Design review of a minibinder against a PemK/MazF family toxin

The starting design was a helical minibinder of 82 residues, modelled with its first two helices against a PemK/MazF family toxin from a type II toxin-antitoxin system.

Target sequence: MRRPGDVVLAQVQFTDTFEIKKRPVLILFEEFDNIVVAVITSNTKMKGIPLSKEEGAIQDSVIKLNYIFTISAAMISKTLFHLTSKKKQVVITEIKKRLNGLNIE

Starting design: SQAEENRLLLRLLYLLAFLYGLAREGAISRRSVRRIRRSIARNAQRLMSTPRPSPRDKRQVRRAARSISRELMAARARAAAQ

Here is the predicted structure of the unmutated complex.
Amino acid sequence: MRRPGDVVLAQVQFTDTFEIKKRPVLILFEEFDNIVVAVITSNTKMKGIPLSKEEGAIQDSVIKLNYIFTISAAMISKTLFHLTSKKKQVVITEIKKRLNGLNIE
Amino acid sequence: SQAEENRLLLRLLYLLAFLYGLAREGAISRRSVRRIRRSIARNAQRLMSTPRPSPRDKRQVRRAARSISRELMAARARAAAQ
């Protein structure tokens, strides 16, 4: 059973390339039949929350909270690992920062 | 609970991404973008209340999130029908 904080391998279509690829994604939450996910990329030069091989990633990568979309359960191939509690807290803290930035202006 | 508060924060982040996606496609007016963005900001502030959001704060956030979600889905549906 999948849950928030799971990193799963899923079929994802990127809107900028129209390419469908199996990519790791972070499950943020599930609402009915929609699974809301954040992109994980091995391009560590991109800004994001670091995710290391020691934590379970196939390679060093970053979680991008600015690239969030929905998938269906049918798109998930398998669960790769689950984030540590410490990393989940980092994710929540970053979300709060992004939402708090809306109030500044 | 903390888990519910985190889920609501994630939902607000998703709704913000949804809103800006529709804005980029021209599927929602600039006036609506500003209004919904302000609503998301207010509700995020409720969830960040110190020391904790009250049950009333959480009810208000849930209500607002449902309303925003319905509005964004309707806007997407209208754009897809065009």

Helix 1 supplied most of the interface. On the target's strands, binder Y14 lay against F29, V36 and T70, while binder R11 met F29 and formed a salt bridge with E31. Binder L10 and L13 spanned the strands and the target's helical I95. Binder N6, L9, L12 and L16 followed the target's helical surface from I92 to L102, and helix 2 added R37, A41, A44 and M48 alongside them.

All structures and changes in binding were computed, not measured. Each mutant was made from the best design so far, called the baseline, and mutated positions always belong to the binder.

1. With R to P at position 11 and Q to R at position 45, predicted recognition of the target was far poorer than in the baseline. R11 had engaged target F29 and E31, whereas Q45 had only grazed target N103. The mutant could not be placed reliably. Proline probably disrupted helix 1, although the mutations were not tested separately.

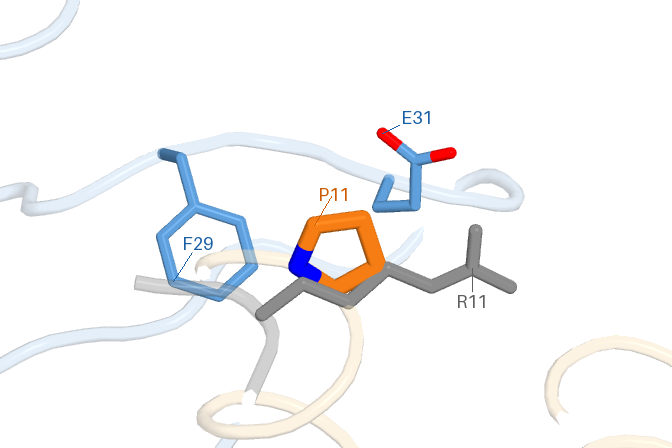
R to P at position 11, with the old side chain in gray, the new one in orange, and target F29 and E31 in blue. Throughout, dashed lines are the polar contacts of just the one model drawn; the text counts only contacts that most of the models share.

2. Between the baseline and the mutant with R to M at position 11 and S to H at position 69, the better predicted binder was by far the mutant. M11 gave up the salt bridge but lay against target F29, E31 and F32. In helix 3, H69 reached target F32, where serine had made no lasting contact. Binder R7 now paired with target E31 and hydrogen-bonded to the E30 backbone, and binder L9 added target L99. Covering the phenylalanines while retaining a charge pair may explain the gain, which belonged to the two mutations together. This became the baseline.

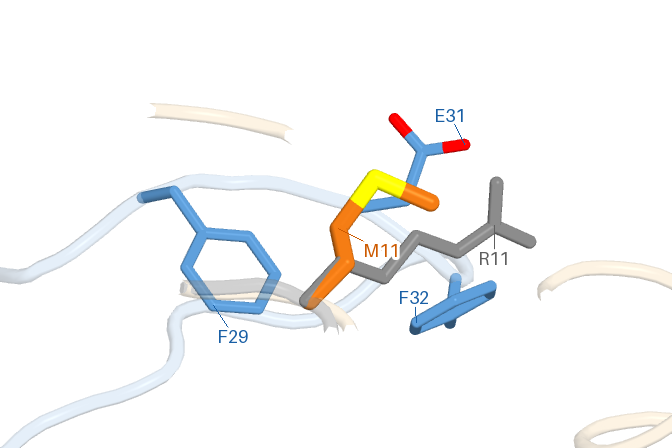
R to M at position 11, beside target F29, E31 and F32.

3. A to N at position 17 appeared inconsequential for predicted binding. Alanine had brushed target I68, and asparagine rested on both N66 and I68. Binder Q45 also gained a hydrogen bond to target N103, and binder M48 reached target L99. These additions brought no clear benefit, so the baseline stood.

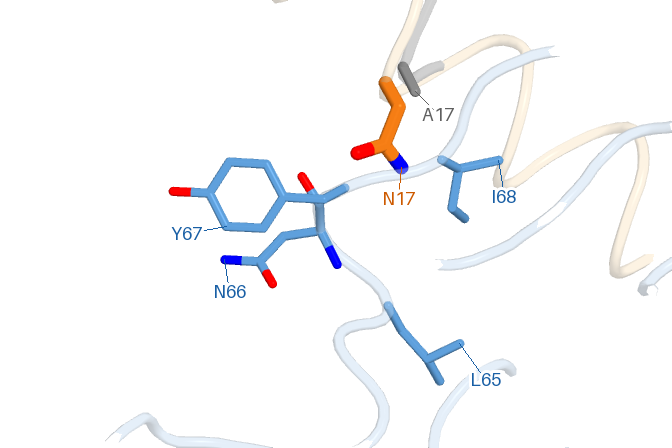
A to N at position 17, beside target L65, N66, Y67 and I68.

4. With R to K at position 7, predicted binding improved. Lysine kept the salt bridge to target E31 and the hydrogen bond to the E30 backbone, and also settled against F29 and E31. Binder M48 picked up target L99. The slimmer charged group may have fitted this strand more closely. The mutation was carried forward.

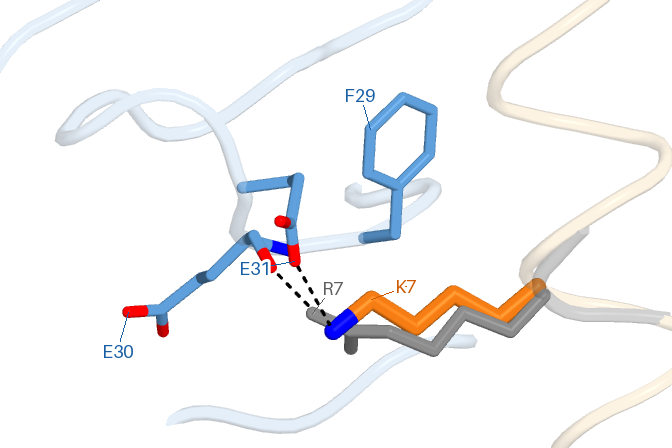
R to K at position 7, beside target F29, E30 and E31.

5. After Y to D at position 14, the modelled grip on the target was far looser. Tyrosine had lain among target F29, F32, V36, I68 and T70, and the mutant had no dependable bound arrangement. A short, charged side chain probably could neither fill this largely hydrophobic patch nor tolerate burial there. Y14 was kept.

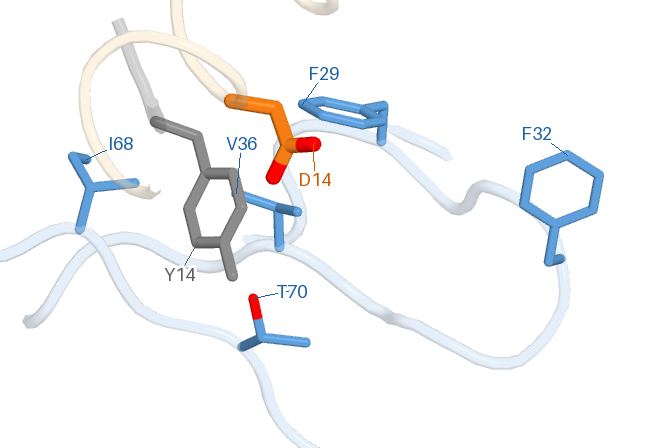
Y to D at position 14, beside target F29, F32, V36, I68 and T70.

6. For M to V at position 11, A to D at position 44 and H to M at position 69, the computed interface was likely far worse than the baseline's. M11 and H69 had shared target F32, and A44 had faced target L99. No trustworthy complex emerged. A charge against leucine or valine's poor fit in a helix could have been responsible, but no mutation was isolated. None was kept.

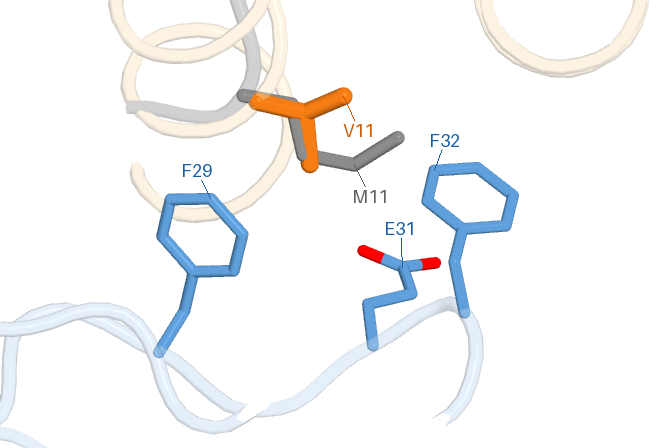
M to V at position 11, beside target F29, E31 and F32.

7. With L to A at position 10, L to V at position 15 and Y to E at position 20, predicted recognition improved over the baseline. A10 retained target F29 but lost L28 and I95. V15 lost target F32, and E20 lacked tyrosine's faint contact with target L102, on which binder R37 also loosened its hold. These losses did not explain the improvement. All three mutations entered the baseline together.

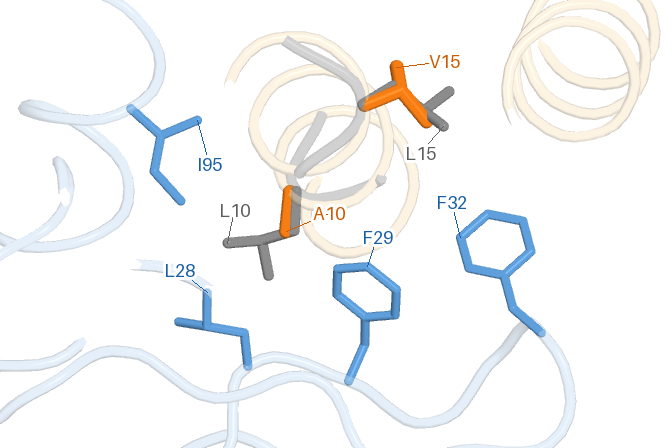
L to A at position 10 and L to V at position 15, beside target L28, F29, F32 and I95.

8. Of the baseline and the mutant with A to Y at position 41, neither was predicted to bind appreciably better. Tyrosine kept alanine's contact with target L102 and extended to N100 and N103. The site seemed to have room for a ring without needing one, and A41 stayed.

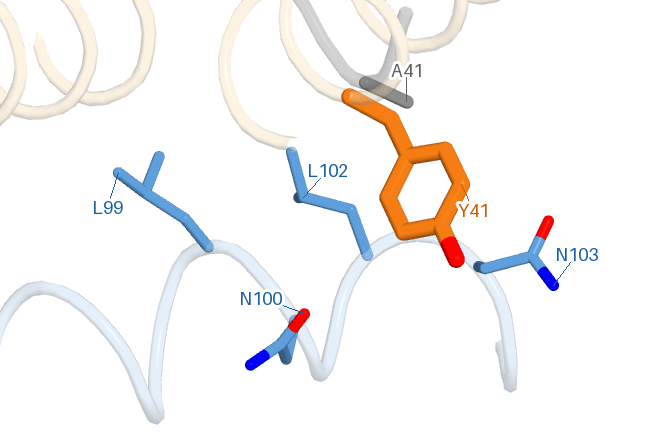
A to Y at position 41, beside target L99, N100, L102 and N103.

9. R to M at position 66 appeared to matter little for predicted binding. A salt bridge to target E31 gave way to nonpolar contact with E31 and F32. Binder R62 paired with target E31 instead, which may have compensated. The baseline was unchanged.

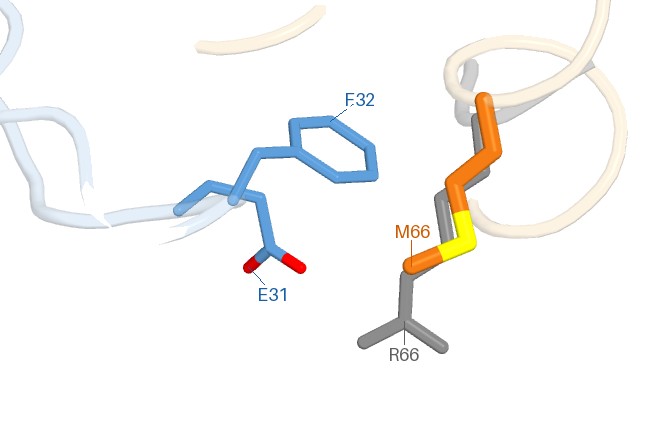
R to M at position 66, beside target E31 and F32.

10. With Q to E at position 60, computed binding was essentially unaffected. Neither side chain made lasting contact from this helix 3 position, so the added charge probably had little to act on. It was not adopted.

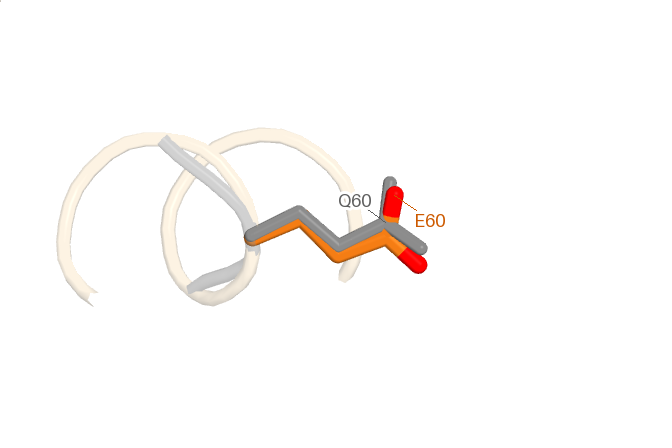
Q to E at position 60, with no target residue near enough to draw.

11. After A to M at position 17, the predicted grip was about as tight as before. Methionine traded a glancing contact with target I68 for contact with N66, and binder R62 formed a salt bridge with target E31. Like asparagine, it offered no advantage, and alanine remained.

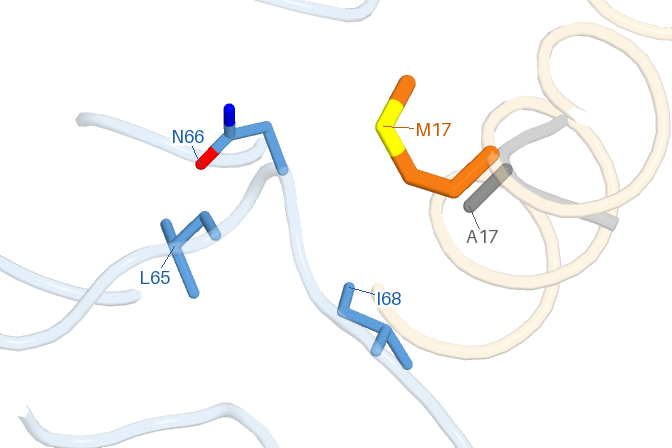
A to M at position 17, beside target L65, N66 and I68.

12. For L to P at position 13, the modelled interface was likely far worse than the baseline's. Leucine had nestled among target I68, I95 and R98, and the mutant found no convincing placement. Proline lacks the backbone hydrogen that a helix needs, so it probably distorted helix 1 as well as removing a hydrophobic anchor. L13 was kept.

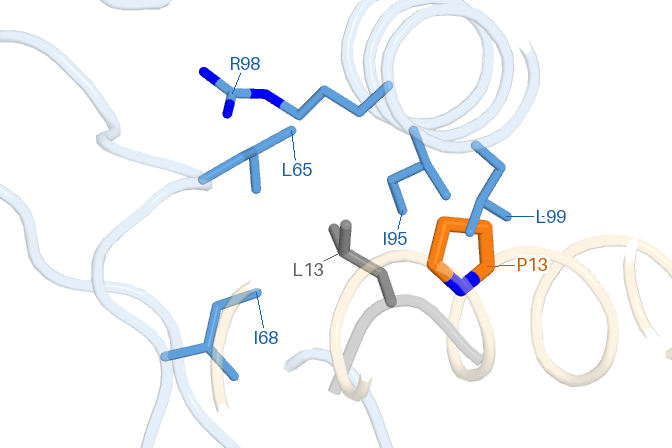
L to P at position 13, laid onto the baseline's pose beside target L65, I68, I95, R98 and L99.

13. With N to H at position 6, predicted recognition roughly equalled the baseline's. Both residues leaned on target I92, suggesting that either polar side chain could supply this contact. N6 stayed.

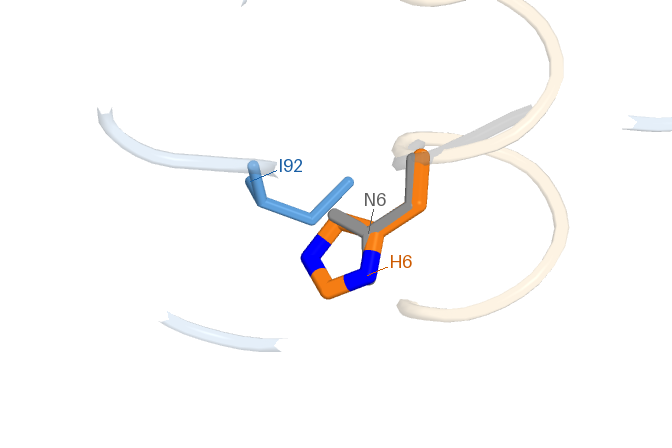
N to H at position 6, beside target I92.

14. Between the baseline and the mutant with L to V at position 9 and M to A at position 48, the prediction favored neither. Position 9 shifted from target K96 and L99 to I95 and K96, while position 48 let go of target K96, L99 and N100. A new salt bridge from binder R37 to target E105 may have offset the loss, or those contacts may have mattered little. The baseline stood.

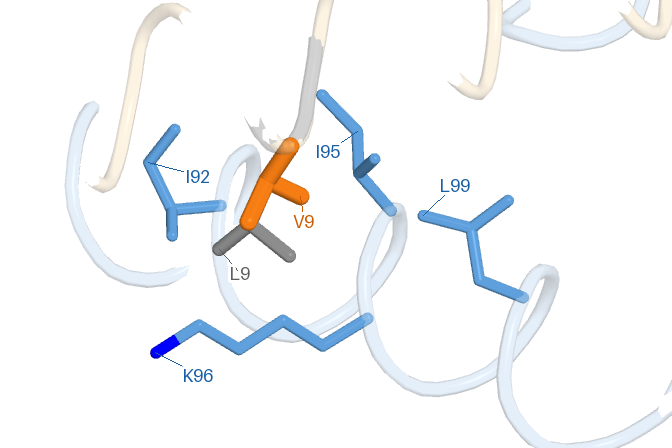
L to V at position 9, beside target I92, I95, K96 and L99.

15. R to W at position 62 appeared neutral for predicted binding. Arginine had made no persistent contact in the baseline, and tryptophan only skimmed target E31, although binder R66 gained target F32. The ring probably buried too little surface to help and was not retained.

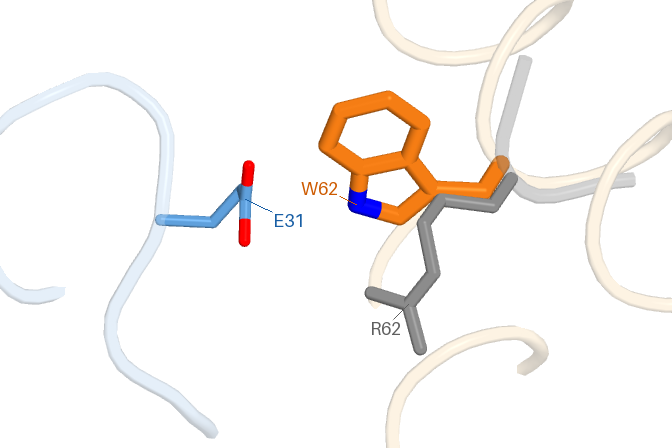
R to W at position 62, beside target E31.

16. With M to L at position 48, expected binding hardly changed. Leucine held target K96 but lost L99 and N100. Together with mutant 14, this suggested that methionine's reach was dispensable, though M48 remained in the baseline.

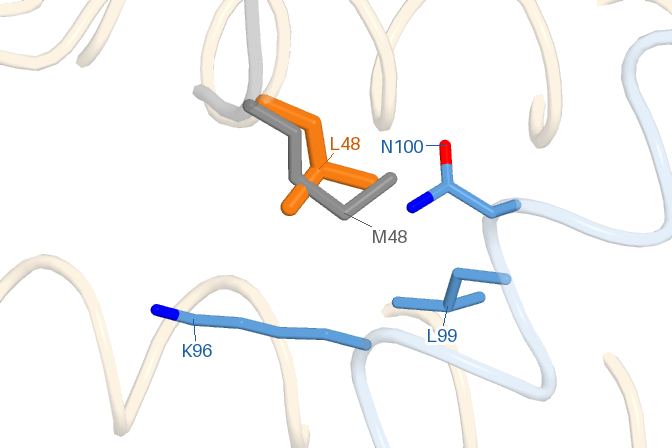
M to L at position 48, beside target K96, L99 and N100.

17. After L to I at position 16 and R to N at position 37, the predicted grip was looser. Isoleucine still met target L102, while N37 lost arginine's marginal contact with it. Such small contact changes did not settle the cause, though both new residues favor helices less than those they replaced. Neither was kept.

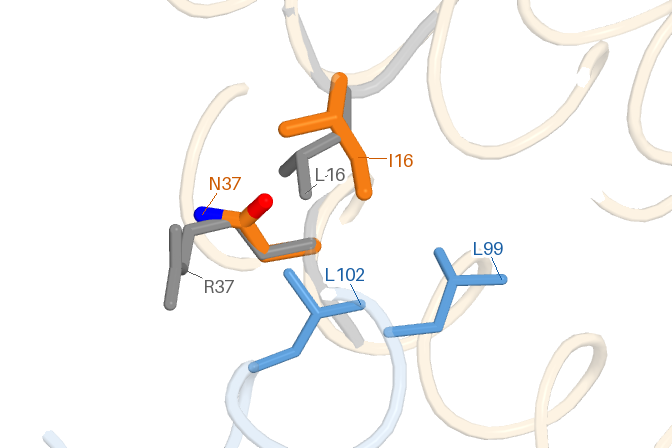
L to I at position 16 and R to N at position 37, beside target L99 and L102.

18. For L to F at position 16, I to T at position 40 and A to R at position 41, the computed interface was likely on a par with the baseline's. All three positions touched target L102 before and after. R41 added a hydrogen bond to that residue's backbone and a contact with target N103, without net benefit to the combination. The baseline was retained.

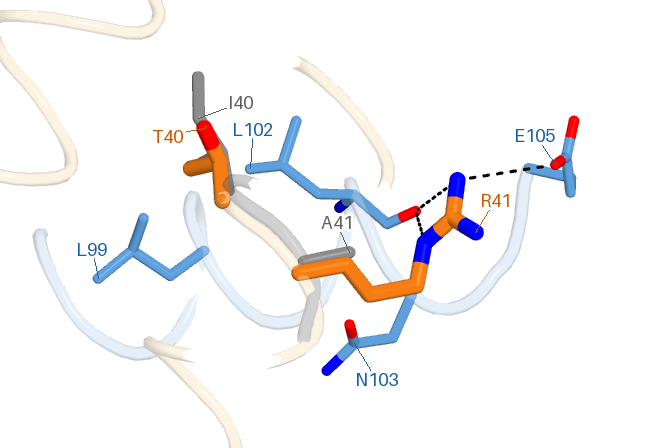
A to R at position 41 and I to T at position 40, beside target L99, L102, N103 and E105.

The best design overall was mutant 7, which differed from the start by K7, A10, M11, V15, E20 and H69. It was predicted to bind far better than the starting design, and its interface was modelled with confidence.

Final design: SQAEENKLLAMLLYVLAFLEGLAREGAISRRSVRRIRRSIARNAQRLMSTPRPSPRDKRQVRRAARSIHRELMAARARAAAQ

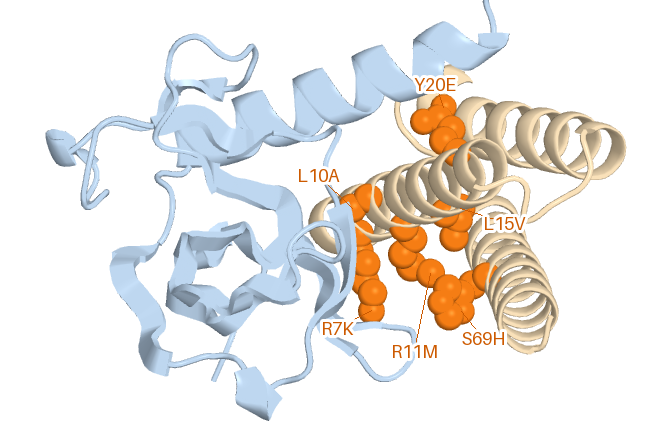
The final complex, with the target in pale blue, the binder in pale orange and the side chains that differ from the start as orange spheres.

The predictions favored an unbroken helix 1 carrying the interface, with aromatic Y14 on the target's hydrophobic strand surface and aliphatic L13 between target I68 and I95. They preferred lysine to arginine at position 7, against target E30 and E31. They also favored M11 and H69 as a pair around target F32, and A10, V15 and E20 as a group. Nonpolar binder residues, including L12, L16 and A44, covered target L99 and L102.

The predictions argued against proline in helix 1 and aspartate at position 14. The combination of V11, D44 and M69 also fared badly, as did I16 with N37 to a lesser degree. Binder positions 6, 17, 41, 48, 60, 62 and 66 tolerated the substitutions tried, but extra contacts from them brought no clear gain in predicted binding.